# Reshaping a nanobody against an XRE family transcriptional regulator

The target, a bacterial XRE family transcriptional regulator: MSRELQNSPDILARAFGDVLRSVRKERGLSQEELGDESGYHRTYVSLLERGLKSPSLQTIFQLAHALNTPPSKLLADVEGVMREMTP

The starting nanobody: QVQLVETGGGLVQPGGSLRLSCTASGFTSSIRVRTWYRQAPGKQRELVAVISPSGGLTNYTDSVRGRFTISRDNTKNMVYLQMNSLKPEDTAVYYCNVNRSESWGQGTQVTVSS

This is the structural model for those sequences.
């Protein structure tokens, strides 16, 4: 089994979405409220959280700002989840 | 300060089951329990299982895969470890922990013996 199956883009999008959902819930925000604060529709926030879309750098910064958290912390958490989930 | 409390350990026979629970207090929004570790006598503490912040992703050390299940309930700030088909080799003190914390709870003793 080659390593490219284990390194698919799906894991990054899934890790980002899982972290995003966790931070949003910590802040007590609905997906709609996060969307309103970040400039995105609720449906797009839902797609990100389910790992079905990959965010652009701009999207990451807008979401982090709306969550009142540094983008660097958000990405560090994503990186941590990625490390824990790969063999 | 974050305080970690592990419960649910005990003495069981091989093949038995236990469910461990982890609670954390003093939690800020940036500190979350994500892992279970164990430490057998005379051995280093080893990772057993990990769960992502929202619970959508999990991973396990090979020796427990298929027998142990990590889960979480974020509304209660709880993390669990369901341990099935227990073996004498699973005997250890089990600890939960948060990301990057050097603080540890007292752990919960699991002893698997006939």
């Amino acid at each position: 089994m080659s390593r490219e199956l284990q390194n698919s883009p799906d894991i990054l999008a899934r890790a980002f979405g899982d972290v995003l959902r966790s931070v949003r819930k910590e802040r007590g925000l609905s997906q709609e409220e996060l969307g309103d604060e970040s400039g995105y529709h609720r449906t797009y926030v839902s797609l990100l959280e389910r790992g079905l879309k990959s965010p652009s750098l701009q999207t990451i910064f807008q979401l982090a700002h709306a969550l009142n958290t540094p983008p660097s912390k958000l990405l560090a958490d994503v990186e941590g989840v990625m490390r824990e989930m790969t063999p | 300060q974050v305080q970690l409390v592990e419960t649910g350990g005990g003495l069981v026979q091989p093949g038995g089951s236990l469910r461990l629970s982890c609670t954390a207090s003093g939690f800020t929004s940036s500190i979350r329990v994500r892992t279970w570790y164990r430490q057998a006598p005379g051995k280093q503490r080893e990772l057993v299982a990990v769960i992502s912040p929202s619970g959508g992703l999990t991973n396990y050390t090979d020796s427990v895969r298929g027998r142990f299940t990590i889960s979480r309930d974020n509304t209660k700030n709880m993390v669990y470890l369901q341990m099935n088909s227990l073996k004498p080799e699973d005997t250890a003190v089990y600890y939960c922990n948060v990301n990057r914390s050097e603080s540890w709870g007292q752990g919960t003793q699991v002893t698997v013996s006939s």

The site is largely helical and has two parts. One stretch of the target runs from Ile11 to Glu26 and presents Arg14, Asp18, Arg21 and Ser22, while another near the C-terminus offers the hydrophobic Val81 and Met85. The nanobody's CDR2 loop spans both, and its CDR1 reaches target Ser22 and Glu26. Numbering is sequential along each chain and follows no antibody scheme.

Every structure and outcome here comes from computational prediction, so read them as plausible estimates rather than measurements.

## 1. Arg34Lys and Leu57Asn

Binder Arg34, in CDR1, has no stable contact with the target, while Leu57, in CDR2, lies against target Ile11, Arg14 and Ala15. With both replaced, the candidate ranks far worse than the starting design.

Asn57 hydrogen-bonds to target Arg14 and Asp18, but the nanobody shifts and Gly55 loses its backbone bond to Asp18. Giving up hydrophobic packing may be the cost, though Lys34, also out of contact, could contribute.

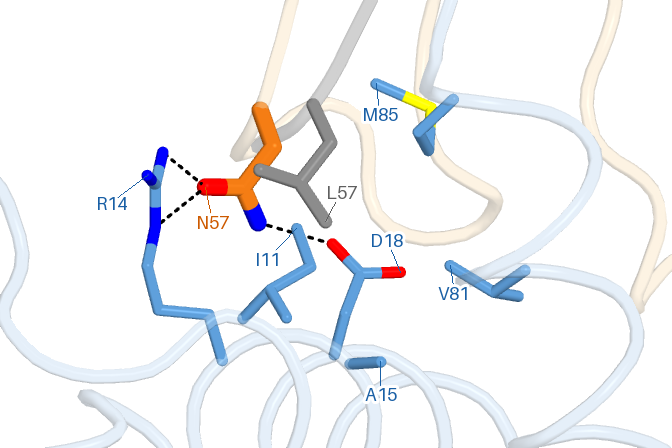
Leu57Asn, with the old side chain gray, the new one orange, and target residues including Ile11, Arg14 and Asp18 blue. Only one of the repeated predictions is pictured each time, with dashes for its possible hydrogen bonds; the text counts only contacts that most of the models share.

## 2. Arg34Glu and Ser54Leu

This candidate reverses the charge at binder position 34 and replaces CDR2 Ser54, which rests on target Asp18 and Arg21 and hydrogen-bonds to Asp18 and Ser22. It is expected to be a weaker binder.

Leu54 keeps the packing and its own backbone bond to Asp18, but the serine's other bonds go, as does Gly55's. Glu34 makes no steady contact, and either replacement could be responsible.

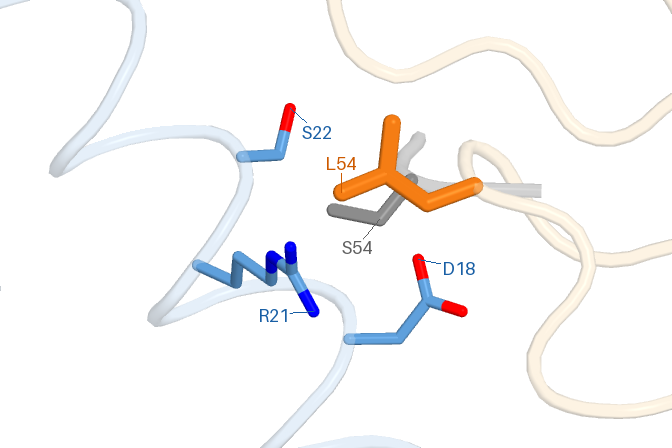
Ser54Leu beside target Asp18, Arg21 and Ser22.

## 3. Ile51Leu

Binder Ile51, in CDR2, only grazes target Met85. Changing it to its isomer is predicted to be harmful.

Leucine is just as peripheral, yet Ser54's bonds rearrange and Gly55 lets go of target Asp18. I suspect the β-branched isoleucine helps set the loop's shape.

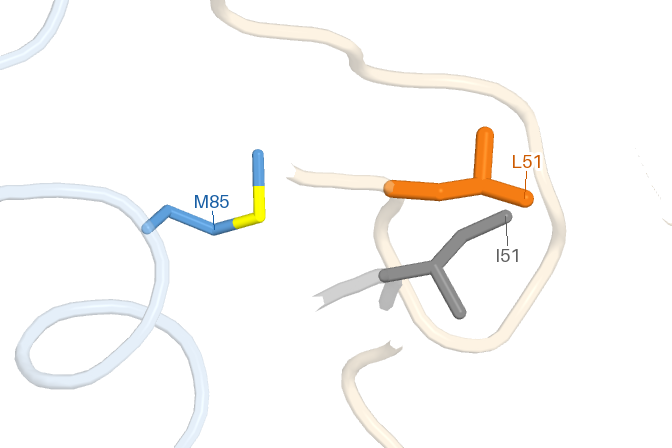
Ile51Leu near target Met85.

## 4. Val50Tyr and Pro53Gly

These CDR2 residues cover the target's hydrophobic patch, Val50 on Met85 and Pro53 on Val81. The double replacement ranks far worse.

Tyr50 packs against target Val81, Glu84 and Met85, and both new residues bond to Asp18. However, the nanobody moves, and although its Arg32 and Arg34 find new salt bridges, Ser52 and Ser54 lose their bonds to Asp18. The new contacts apparently do not make up for the original fit.

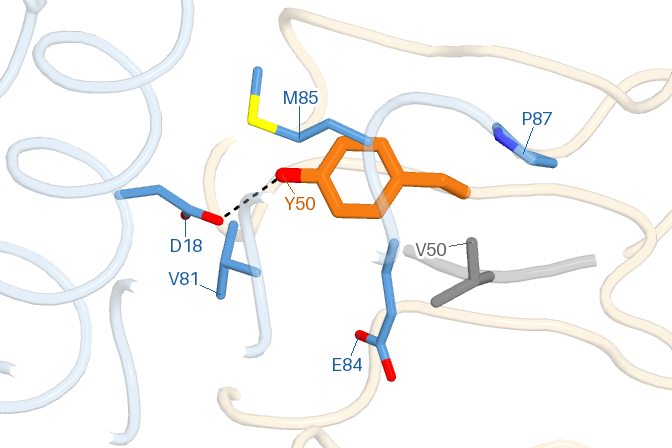
Val50Tyr with target Asp18, Val81, Glu84 and Met85.

## 5. Val50Trp and Pro53Gln

The same binder pair, facing target Met85 and Val81, now becomes tryptophan and glutamine. A much weaker binder is expected.

No reliable binding arrangement emerges, so there are no contacts to interpret. The indole may be too large, or the loop may need proline's rigidity.

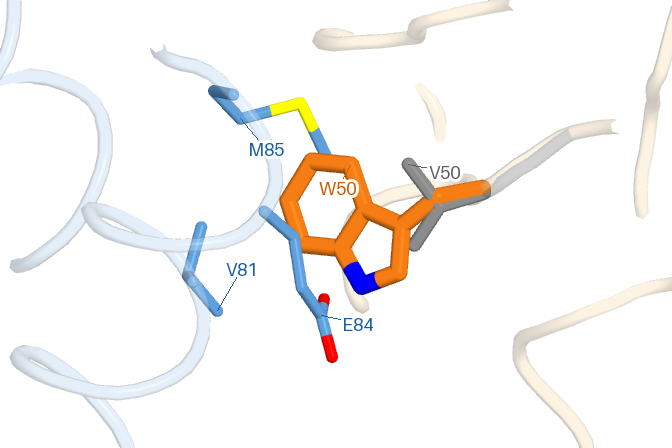
Val50Trp overlaid on the earlier pose, by target Val81, Glu84 and Met85.

## 6. Gly55Lys

Binder Gly55 hydrogen-bonds to target Asp18 through its backbone. Lysine here is predicted to be very harmful.

Despite its complementary charge, Lys55 hardly reaches the aspartate, and the backbone bond is gone. The turn probably relies on a conformation that glycine adopts most easily.

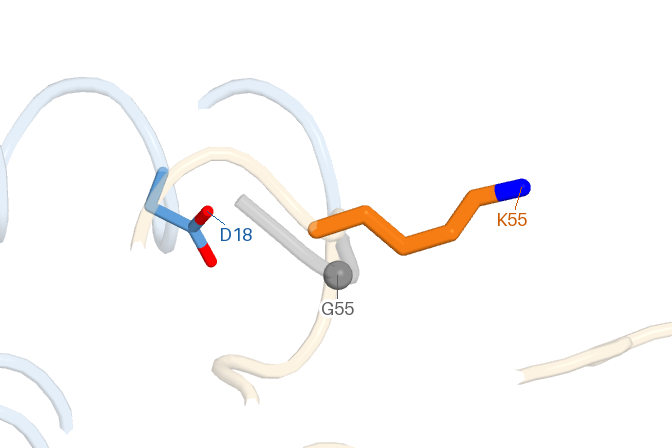
Gly55Lys next to target Asp18.

## 7. Gly55Asn and Leu57Met

Here the binder exchanges both the glycine that bonds to target Asp18 and the leucine lying on Ile11, Arg14 and Ala15. The result ranks far below the working design, which is still the starting sequence.

Its placement is too uncertain to read. Methionine is a mild substitute for leucine, so I lean toward the lost glycine as the cause, without being able to separate them.

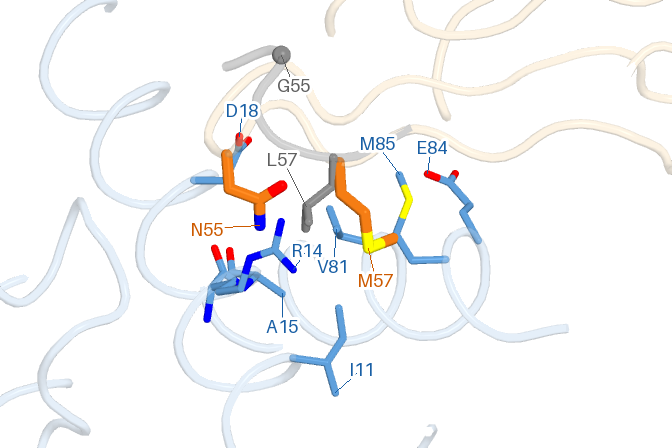
Gly55Asn and Leu57Met overlaid on the earlier pose, with target Ile11, Arg14, Ala15 and Asp18.

## 8. Ser30Asp and Ser52Gln

Binder Ser30, in CDR1, brushes target Glu26 and Lys73, while Ser52, in CDR2, sits against Asp18 and hydrogen-bonds to it. This candidate is expected to be a far weaker binder.

It finds no convincing position on the target. Glutamine may be too long for the serine's place, and Asp30 could be repelled by Glu26.

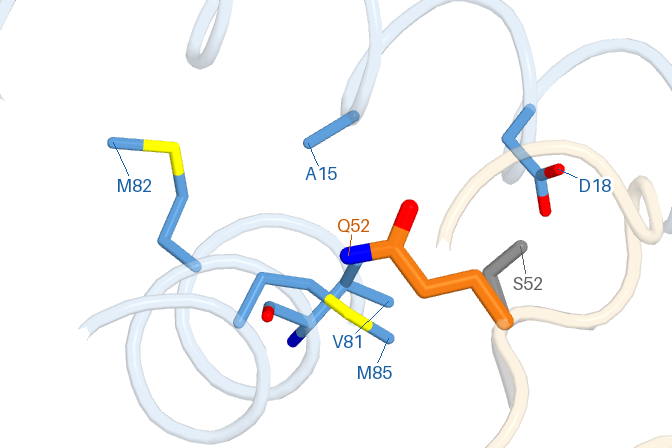
Ser52Gln overlaid on the earlier pose, near target Ala15, Asp18 and Val81.

## 9. Ser54Arg

Binder Ser54, lodged against target Asp18 and Arg21 and bonded to Ser22, is now replaced on its own. Arginine ranks far worse.

The complex cannot be modelled with confidence. A long, positive side chain may crowd the helix and repel target Arg21.

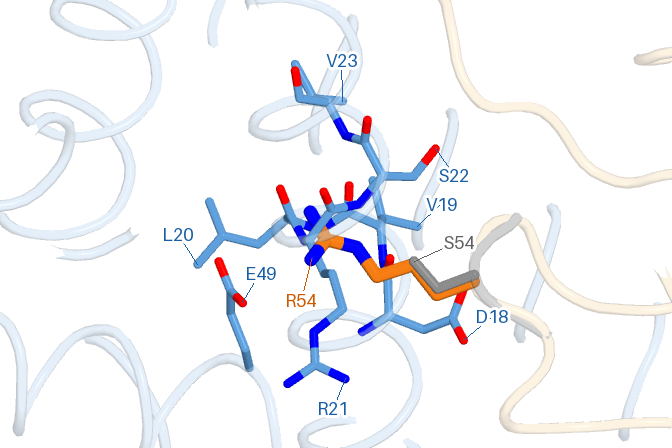
Ser54Arg overlaid on the earlier pose, among target Asp18, Arg21 and Ser22.

## 10. Ser52His and Gly55Ser

Both of these binder residues hydrogen-bond to target Asp18. Replacing them together is predicted to do great harm.

No dependable pose results. As in candidates 6 to 8, added bulk at position 52 or 55 seems a poor match for the close approach to the aspartate.

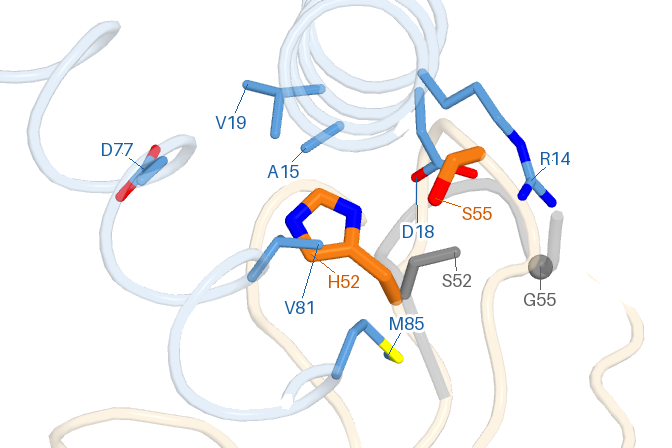
Ser52His and Gly55Ser overlaid on the earlier pose, around target Ala15, Asp18 and Val81.

## 11. Arg32Lys and Ser54Pro

Binder Arg32, in CDR1, forms a salt bridge with target Glu26 and a hydrogen bond to Ser22, while Ser54's backbone bonds to Asp18. The candidate ranks much worse.

Its docking is unresolved. Proline has no backbone NH to offer the aspartate, which is a plausible cause, although the lysine may also matter.

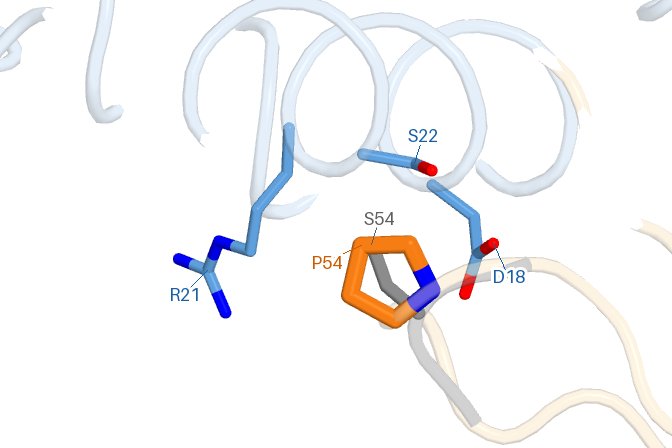
Ser54Pro overlaid on the earlier pose, by target Asp18, Arg21 and Ser22.

## 12. Ile51Leu and Ser54Gly

The leucine from candidate 3, at the fringe of target Met85, is paired with removal of the binder's Ser54 side chain from Asp18, Arg21 and Ser22. The expectation is a weaker binder.

Gly54 retains only the backbone bond to Asp18. Lost packing could hurt, but Ile51Leu already ranks worse alone, so glycine's share is unclear.

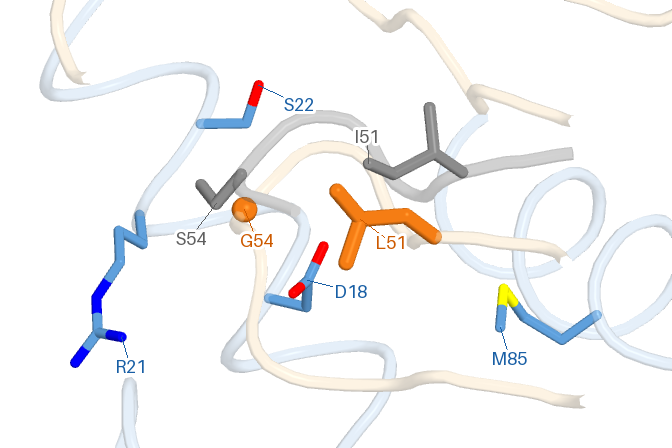
Ile51Leu and Ser54Gly with target Asp18, Arg21, Ser22 and Met85.

## 13. Ser54Gln and Asn99Val

Binder Ser54, on target Asp18, Arg21 and Ser22, changes along with Asn99, a CDR3 residue with no lasting target contact. The pair is predicted to be helpful, and this becomes the working design.

Gln54 keeps the backbone bond to Asp18, packs on all three residues and hydrogen-bonds to Ser22. Val99 now rests against target Glu84. Elsewhere, binder Ser29 bonds to target Glu26 and Ile31 meets Ser22, while Leu57 leaves Ile11. The broader footprint may explain the gain, which cannot be assigned to one replacement.

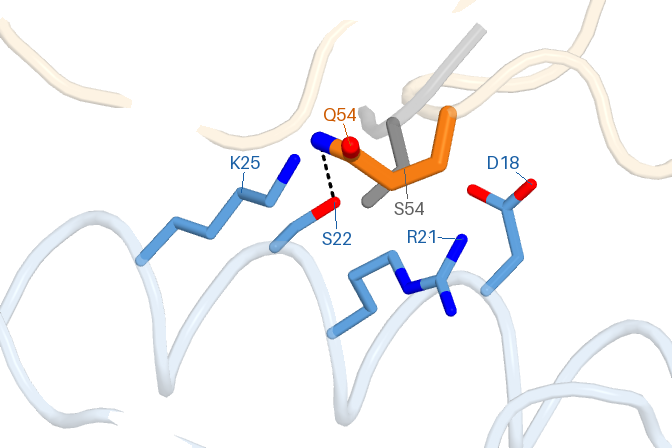
Ser54Gln with target Asp18, Arg21, Ser22 and Lys25.

## 14. Ile51Trp

Binder Ile51, still only skimming target Met85, becomes tryptophan. This ranks far worse than the new working design.

No trustworthy complex is predicted. Together with the leucine result, this suggests that the position supports CDR2 from within and is sensitive to side-chain shape.

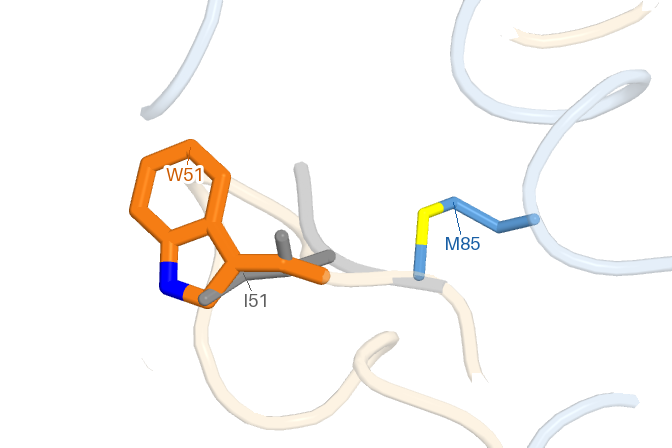
Ile51Trp overlaid on the earlier pose, near target Met85.

## 15. Val33Tyr and Val50Tyr

Binder Val33, in CDR1, nestles against target Val81, Glu84 and Met85, and Val50 shares Met85. With two tyrosines, the nanobody is expected to bind much more weakly.

Its position on the target is uncertain. All three candidates with an aromatic at 50 fare badly, hinting at limited room, though each carries a second replacement.

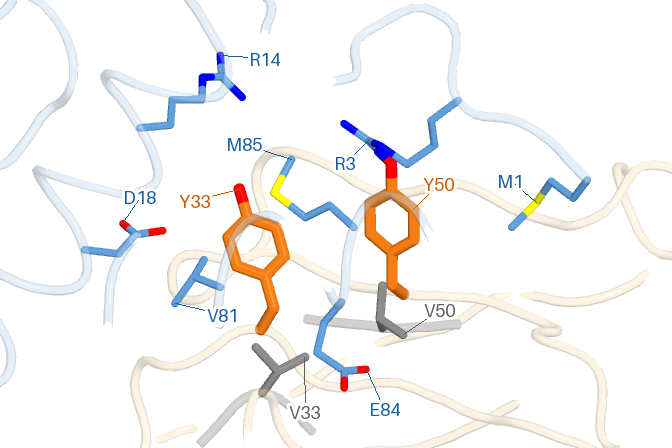
Val33Tyr and Val50Tyr with target Val81, Glu84 and Met85.

## 16. Ile31Val and Gln54Ala

Both binder residues shrink: CDR1 Ile31, which touches target Ser22, and Gln54, which contacts Asp18, Arg21 and Ser22. The candidate ranks better, and both replacements are carried forward.

Val31 packs on target Asp77 instead. Ala54 loses the hydrogen bond to Ser22 but keeps the packing and the backbone bond to Asp18, so a methyl group appears sufficient. Smaller side chains may let the loops sit closer, even though binder Arg100 now approaches the like-charged target Arg83.

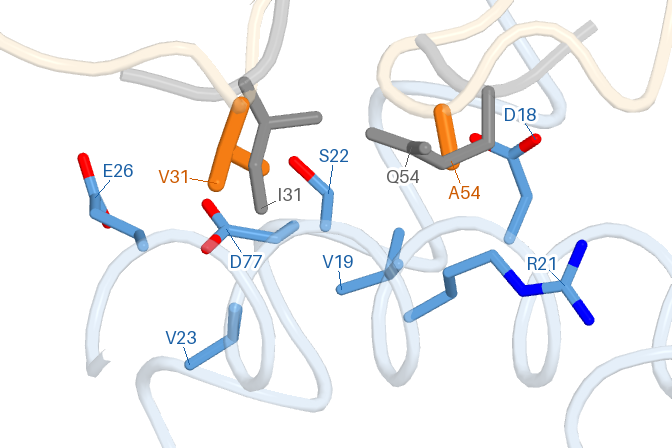
Ile31Val and Gln54Ala with target Asp18, Arg21, Ser22 and Asp77.

## 17. Arg34Met

Binder Arg34, still without a steady partner on the target, is replaced alone. Methionine is predicted to help and joins the working design.

Met34 makes no steady contact either, so direct interactions do not explain the gain. Elsewhere, binder Ser30 bonds to target Glu26, and Asn59 packs on Met1 and bonds to the backbone of Ser2. A neutral side chain may settle the nanobody's loops better than the charged ones tried here.

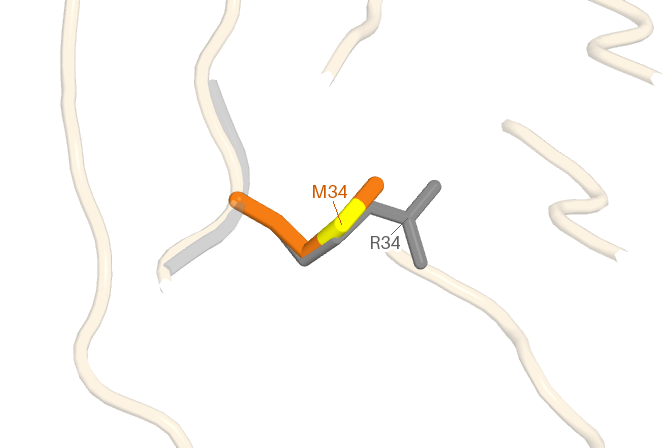
Arg34Met, with no target residue close enough to be drawn.

## 18. Leu57Ser and Val99Met

In the working design, binder Leu57 lies on target Arg14 and Met85, and Val99 on Glu84. This candidate is expected to be a weaker binder, so the working design stands.

Met99 keeps the Glu84 contact, but Ser57 makes only glancing ones, and binder Asn59 leaves target Met1, Ser2 and Leu5 for Pro87. As in candidate 1, losing leucine's hydrophobic bulk is a likely, though not isolated, cause.

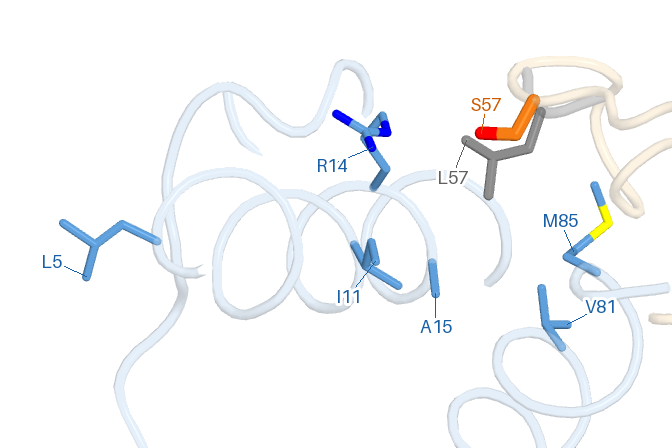
Leu57Ser among target Leu5, Ile11, Arg14 and Met85.

## The final design

Candidate 17 is the best overall, carrying Ile31Val, Arg34Met, Ser54Ala and Asn99Val. It ranks far better than the start, and its interface is predicted with confidence.

Its sequence: QVQLVETGGGLVQPGGSLRLSCTASGFTSSVRVMTWYRQAPGKQRELVAVISPAGGLTNYTDSVRGRFTISRDNTKNMVYLQMNSLKPEDTAVYYCNVVRSESWGQGTQVTVSS

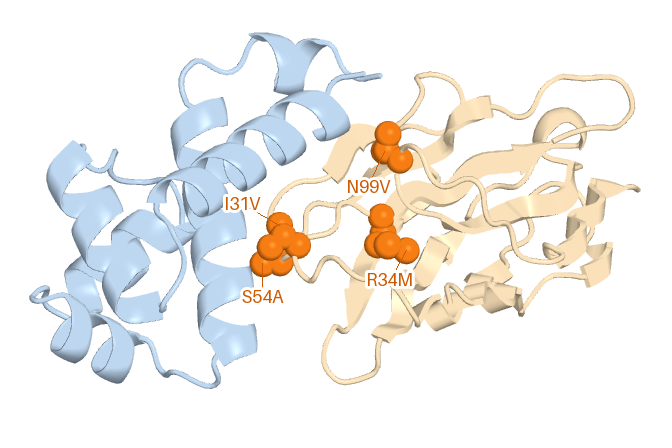
The final complex, with the target pale blue, the binder pale orange, and side chains that differ from the start as orange spheres.

## What the target wants

The predictions favor a compact CDR2 turn around target Asp18, held by binder Ser52 and the backbones of residues 54 to 56. They favor keeping that serine and the glycines, with Ile51 behind them. Alanine suits position 54, and glutamine is also accommodated.

Around target Val81, Glu84 and Met85, the preferred side chains are modest and hydrophobic: binder Val33, Val50, Pro53 and Val99, with Leu57 bridging target Met85 and Arg14. At the edges, binder Ser30 bonds to target Glu26, Val31 meets Asp77, and Leu47 and Asn59 engage the N-terminus. Methionine is favored at binder position 34, apparently for indirect reasons.

The clearest things to avoid, each tested alone, are leucine or tryptophan at binder position 51, arginine at 54 and lysine at 55. Paired replacements also argue, less firmly, against aromatics at 33 and 50, larger residues at 52, proline at 54 and small polar residues at 57.